# Side-chain replacements in a nanobody against bacterial acylphosphatase

The starting design is a 118-residue nanobody (VHH) modelled against a bacterial acylphosphatase, which it meets with both its CDRs and its framework.

Target sequence: MEQLHCWIRGRVQGVWFRASTRNEGAQLGLTGWARNLADGRVEVVAQGERERLEAFLAWLHQGPPGARVDGVESHWEPVGEELAEFGVRT

Starting design: QVQLVESGGGLVQAGGSLRLSCAASGFTISDYNPAWFRRAPGKEREFVAAINAYDGSTFYTDSVKGRFTISRDHAKNTVSLQMNSLRPEDTAVYYCATEDSTTKYEYWGQGTRVTVSA

Predicted starting complex, target first:
Amino acid sequence: MEQLHCWIRGRVQGVWFRASTRNEGAQLGLTGWARNLADGRVEVVAQGERERLEAFLAWLHQGPPGARVDGVESHWEPVGEELAEFGVRT
Amino acid sequence: QVQLVESGGGLVQAGGSLRLSCAASGFTISDYNPAWFRRAPGKEREFVAAINAYDGSTFYTDSVKGRFTISRDHAKNTVSLQMNSLRPEDTAVYYCATEDSTTKYEYWGQGTRVTVSA
Repeated sequence: MEQLHCWIRGRVQGVWFRASTRNEGAQLGLTGWARNLADGRVEVVAQGERERLEAFLAWLHQGPPGARVDGVESHWEPVGEELAEFGVRT
Repeated sequence: QVQLVESGGGLVQAGGSLRLSCAASGFTISDYNPAWFRRAPGKEREFVAAINAYDGSTFYTDSVKGRFTISRDHAKNTVSLQMNSLRPEDTAVYYCATEDSTTKYEYWGQGTRVTVSA
């Protein structure tokens, strides 16, 4: 189990990014969360198997149909708190 | 107090059409980003279509482009999904939803079932 931490910039708020990220993560068998930041970015944490996390990261570069993803900053981190589901946070 | 109620689902032959409707109460739907999601058996909910509240632009998942049209009616406080050229793979429970981009709050209806027979 590994942890991926991402910050997504672009037109990524108001386009159902958080909910689409939750659905994609859950479909890949990942746990995590997504939240909107005050500066217009979306922050994502995901936990699971490395191969599935890499597929998830690739999806984040595309986002849902209404999004324009201008960049994704990503870091591989130690797993801290194990998460039970993929959620949306504030 | 806030409520979304879907209607218009049913059984339809492949190639047919259905129009889904979603009535909002307790809030003004045009102040939010309304959307349709669907959940096929054994799958997670997937995005279908949405309207951006700010500029009114619409966007669709690739598999429904050219066949489905999302629209809203401000006077009736409703959002609709016109589904044409239906295929068996469109079979799902369809959910009306809204999001507030500043909070975590999402509001979801209970869903309306669409079955497309071959």

Every structure and binding outcome here comes from prediction, with nothing measured experimentally. Residues are numbered sequentially along each chain, not by an antibody scheme.

The interface centres on target W16, which is surrounded by binder A35, F37, A97, E99, E106 and W108. Binder E99 and E106 also form salt bridges with target R18 and R22, respectively, both in a helix. Binder N33 hydrogen-bonds to the backbone of target G14, while binder F47 and F59 rest against the target loop containing P65.

## A35V/T103D

The first mutant replaces A35 in CDR1, which touches target W16, and T103 in CDR3, which makes a backbone hydrogen bond to target R18. It is a poorer predicted binder than the start and is dropped. No reliable pose emerges. Either crowding by valine or the added negative charge could be responsible, and this pair cannot separate them.

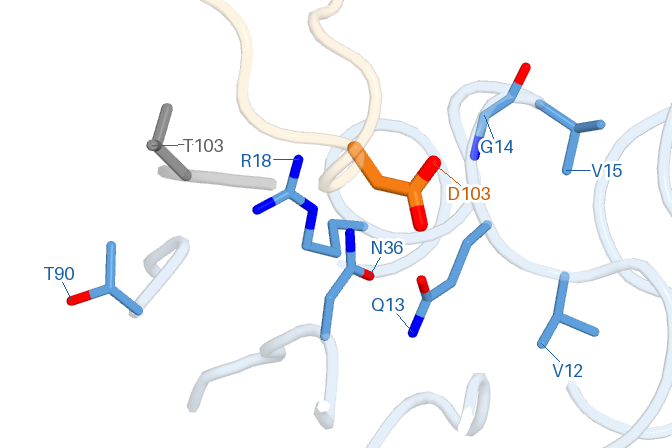
T103D is overlaid on the earlier pose near target G14, R18 and N36, with the old side chain gray, the new one orange and target residues blue. Throughout, dashed lines are the polar contacts of just the one model drawn; only those that persist from model to model count as bonds in the text.

## N33W

Tryptophan replaces N33 in CDR1, which lies against target G14 and hydrogen-bonds to its backbone. The predicted effect is neutral, so the start remains the best design so far. W33 loses that bond but keeps the G14 contact and a backbone hydrogen bond to target W16. Elsewhere, binder K104 takes over from T103 in bonding to target R18, and binder E99 loses its bond to the W16 backbone. These changes may roughly cancel.

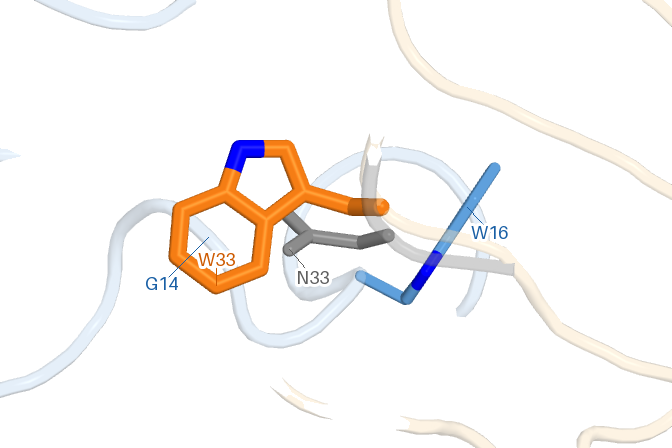
N33W is shown with target G14 and W16.

## P34L

P34 in CDR1, which only grazes target W16, becomes leucine. The modelled interface improves, and P34L is carried forward. L34 itself makes little more contact, but binder N33 and F47 now lie against W16, while N33, E99 and T103 each lose a hydrogen bond involving backbone atoms. The benefit is probably indirect: removing proline's backbone constraint may let neighbouring residues settle around the tryptophan.

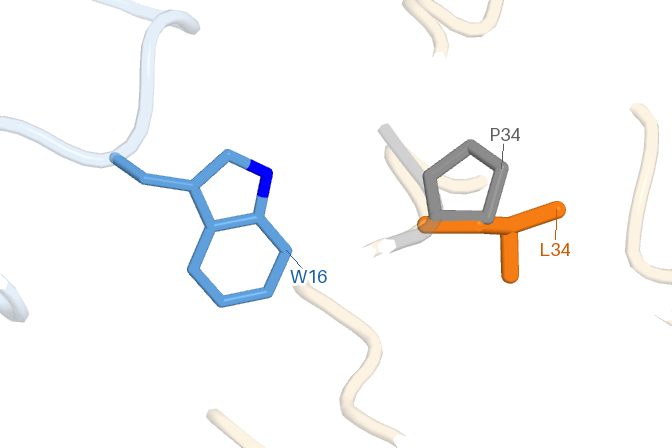
P34L is shown beside target W16.

## A97M

Methionine replaces A97, whose methyl group meets target W16 at the base of CDR3. This mutant is expected to be a much weaker binder than the P34L design and is not kept. Its placement on the target is uncertain, but a long side chain plausibly takes up room that the indole ring of W16 needs.

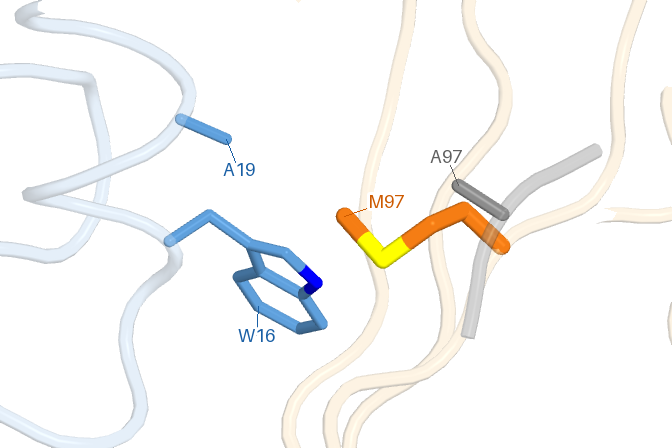
A97M is shown with target W16 and A19.

## A35W

Binder A35, another small residue touching target W16, becomes tryptophan. The predicted effect is strongly negative, and alanine stays. The complex cannot be modelled with confidence. A second indole would probably compete with the target's own for the same space.

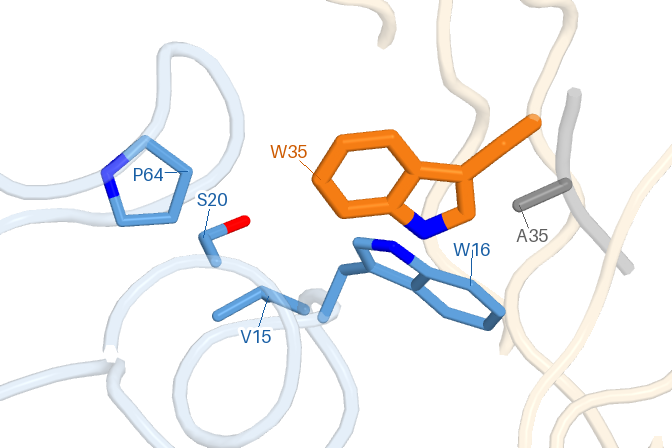
A35W is shown with target V15, W16, S20 and P64.

## E106S

In CDR3, serine replaces E106, the salt-bridge partner of target R22. The mutant is far inferior by the score and is set aside. No dependable arrangement of the chains is found. A short polar side chain presumably gives up the ion pair without supplying any contact in its place.

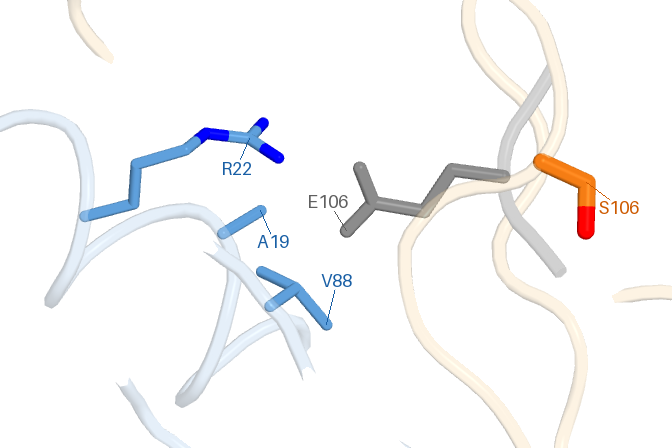
E106S is overlaid on the earlier pose near target A19, R22 and V88.

## A50L

A50 in CDR2, in marginal contact with target W16, becomes leucine. The result is a much poorer predicted binder, leaving the P34L design in place. There is no trustworthy pose to inspect, though the small gap beside W16 may be unable to hold a leucine.

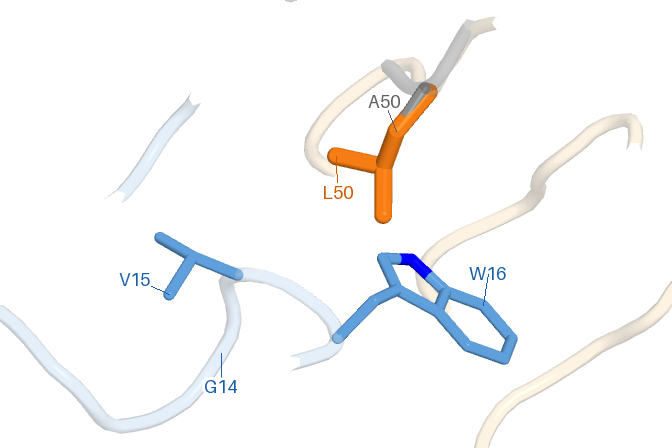
A50L is overlaid on the earlier pose near target G14, V15 and W16.

## T98V/E99D

Two CDR3 neighbours change together: T98 hardly reaches target W16, whereas E99 lies against it and forms the salt bridge with target R18. The modelled interface deteriorates sharply, and neither replacement is kept. The binding mode is unresolved. Aspartate preserves the charge but is one methylene shorter, so it may fail to span both partners, although valine could also contribute to the loss.

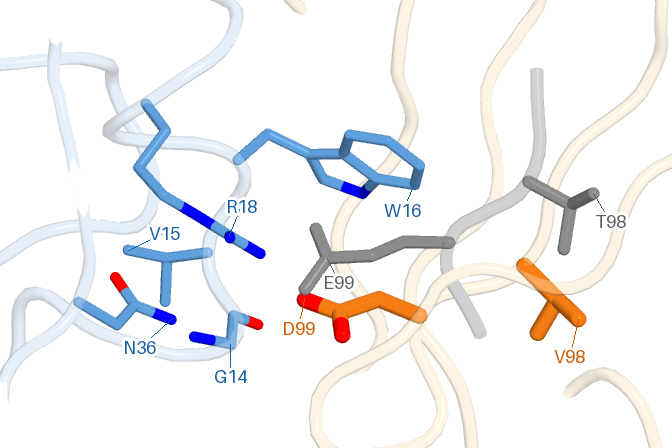
T98V/E99D is shown with target V15, W16, R18 and N36.

## E106L

Leucine now replaces binder E106, which still pairs with target R22. This mutant is expected to be a much stronger binder, and P34L/E106L becomes the best design so far.

L106 contacts target W16, A19 and V88, a nonpolar patch well suited to an aliphatic side chain. Target R22 finds a new salt-bridge partner in binder E44, while binder Y105 and W108 gain contacts with target T90 and A19, respectively. Serine and leucine both remove the charge, so their opposite outcomes suggest that glutamate is dispensable when good hydrophobic contact takes its place.

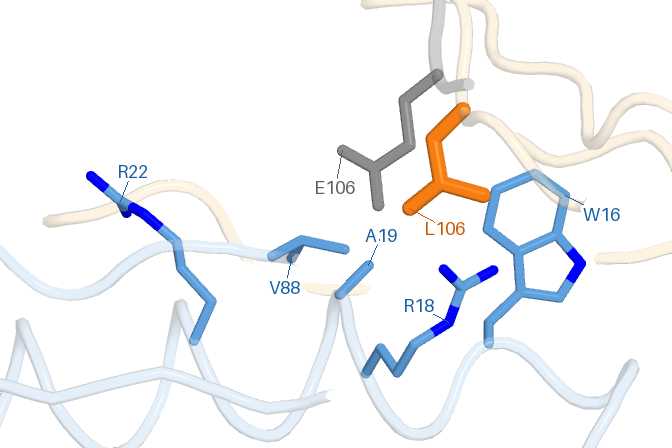
E106L is shown with target W16, A19, R22 and V88.

## A35V

Valine replaces binder A35 beside target W16, this time as a single change. The mutant is a far poorer predicted binder than P34L/E106L and is discarded. It yields no well-defined complex. Together with A35W, this suggests a space too tight for even two extra methyl groups.

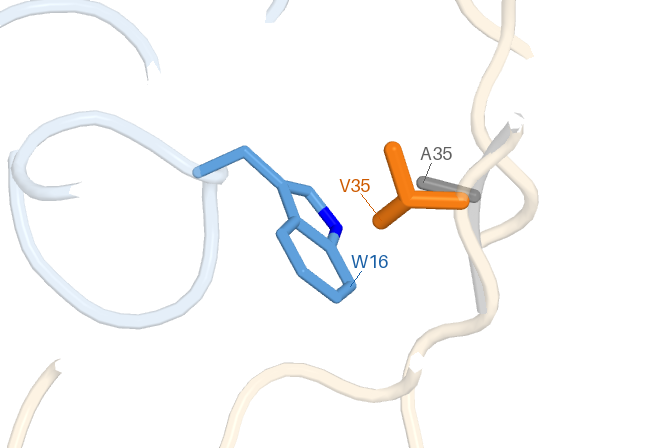
A35V is overlaid on the earlier pose beside target W16.

## N33V

Binder N33, which now touches target W16 as well as bonding to the G14 backbone, becomes valine. The predicted effect is large and negative, so the replacement is rejected. The pose is uncertain. Loss of the hydrogen bond seems an incomplete explanation, because tryptophan was tolerated without it in the starting design. Valine's branching close to the backbone may fit less well than a flat amide or ring.

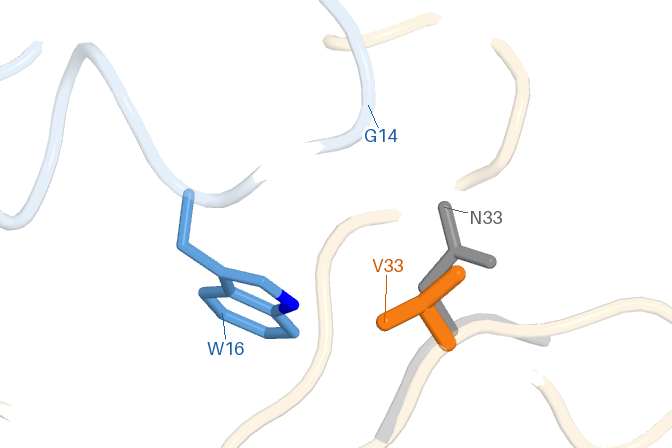
N33V is overlaid on the earlier pose near target G14 and W16.

## L106W

Tryptophan replaces binder L106 on the patch formed by target W16, A19 and V88. By the score this mutant is greatly inferior, and leucine is retained. The nanobody adopts a different pose, with W106 against target W16 and P65. The original site appears to select for size and shape as well as hydrophobicity.

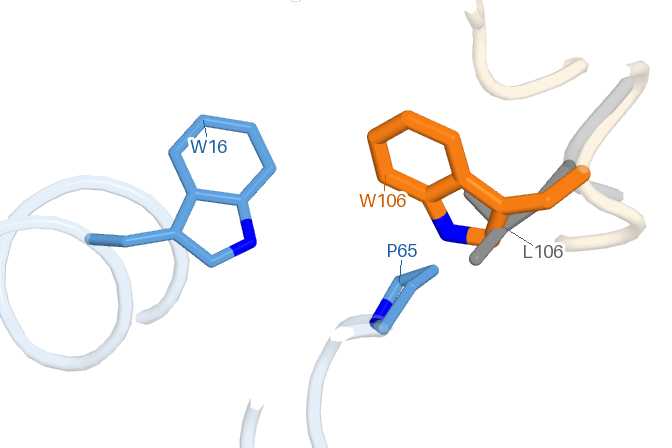
L106W is shown with target W16 and P65, with the old binder overlaid on the new pose.

## F59W/A97I

This mutant enlarges F59 in CDR2, which covers target P65 and G66, and binder A97, which touches target W16. The modelled interface deteriorates markedly, and both replacements are dropped.

W59 meets target V15 and G66 but leaves P65, and I97 still touches W16. Binder A50 gains contact with W16, whereas binder N33 loses its hold on G14 and W16, and binder Y105 separates from target T90. Added bulk seems to disturb the fit around W16, but the effect cannot be assigned to either replacement alone.

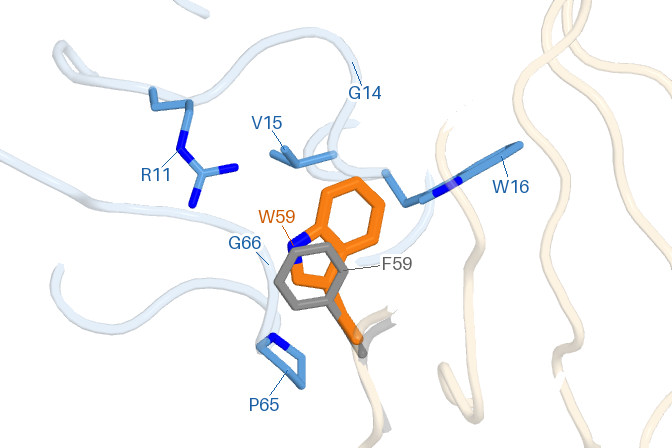
F59W is shown with target V15, W16, P65 and G66.

## T98R

Arginine replaces binder T98, which only brushes target W16. Much weaker binding is expected, and the best design so far is unchanged. No convincing pose is obtained, and threonine's sparse target contacts do not explain the loss. A long, charged residue might disrupt the base of CDR3.

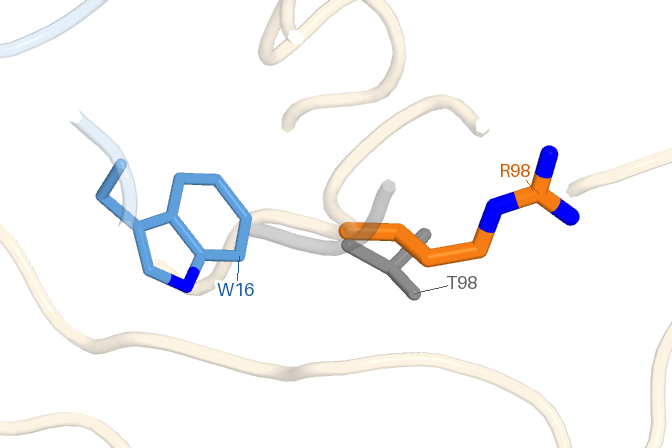
T98R is overlaid on the earlier pose beside target W16.

## N33D/L106E

Acidic residues replace binder N33, which engages target G14 and W16, and binder L106, which contacts target W16, A19 and V88. The pair gives a much poorer predicted binder and is not carried forward. Its contacts cannot be assigned reliably. Restoring glutamate undoes the favorable E106L replacement, a likely source of the loss, while the separate effect of D33 is unknown.

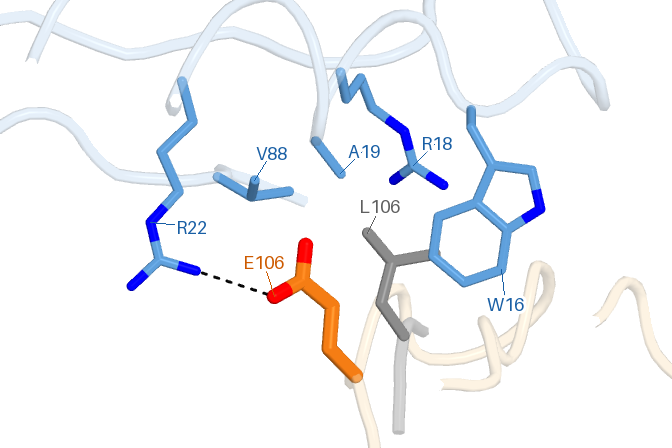
L106E is shown with target W16, A19, R22 and V88.

## A97M in the P34L/E106L background

Methionine again replaces binder A97 next to target W16, now with leucine at binder position 106. The predicted effect is strongly negative, and A97 stays. Once more the nanobody has no clear placement. The same result in two backgrounds supports a size limit at this position.

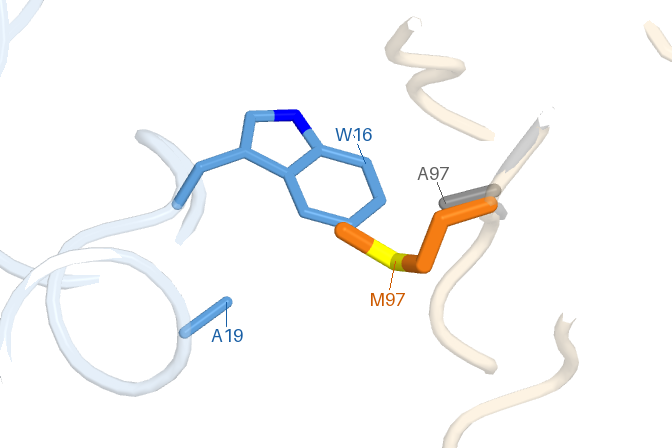
A97M is overlaid on the earlier pose near target W16 and A19.

## N33H/S101V

Histidine replaces binder N33, which bonds to target G14 and touches W16, and valine replaces S101 in CDR3, which by now has no persistent target contact. The mutant is a better predicted binder, and both replacements are kept.

H33 lies against G14 and W16 without the hydrogen bond, V101 makes no stable target contact, and binder L106 loses touch with target A19. A flat imidazole may suit the surface beside glycine, or valine may influence the shape of CDR3. Neither replacement is tested alone, so the gain belongs to the pair.

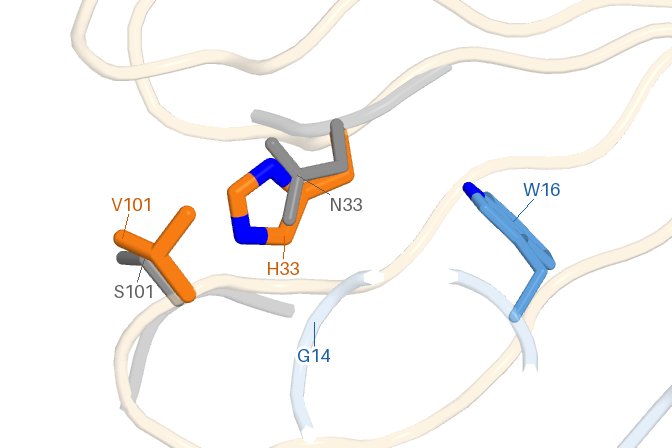
N33H/S101V is shown with target G14 and W16.

## N33H/P34L/S101V/E106L

The best design overall combines these four replacements. It is a far better predicted binder than the start, and its interface is modelled with confidence.

Final design: QVQLVESGGGLVQAGGSLRLSCAASGFTISDYHLAWFRRAPGKEREFVAAINAYDGSTFYTDSVKGRFTISRDHAKNTVSLQMNSLRPEDTAVYYCATEDVTTKYLYWGQGTRVTVSA

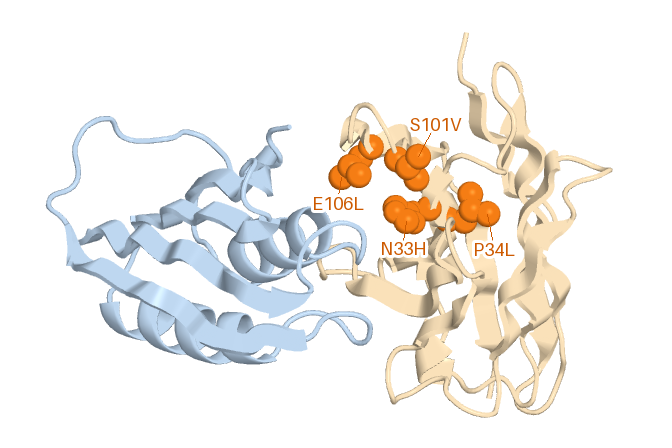
The whole final complex is shown with the target pale blue, the binder pale orange and the side chains that differ from the start as orange spheres.

## What the predictions favor against this target

Above all, the predictions favor a close-fitting pocket for target W16, with alanines at binder positions 35 and 97 leaving room and aromatic F37 and F47 lining it. Around this pocket, binder E99 reaches both W16 and target R18, F59 covers target P65 and G66, and W108 meets target A19. Position 106 does best with leucine, a medium-sized hydrophobic residue that reaches target V88. Position 33 accepts asparagine or a flat ring against target G14, and leucine is preferred to proline at 34, apparently for indirect reasons.

The changes to avoid are extra bulk at binder positions 35, 50 and 97, valine at 33, arginine at 98, and a polar or oversized residue at 106. Shortening E99 and enlarging F59 are also suspect, although each is tested only alongside another replacement.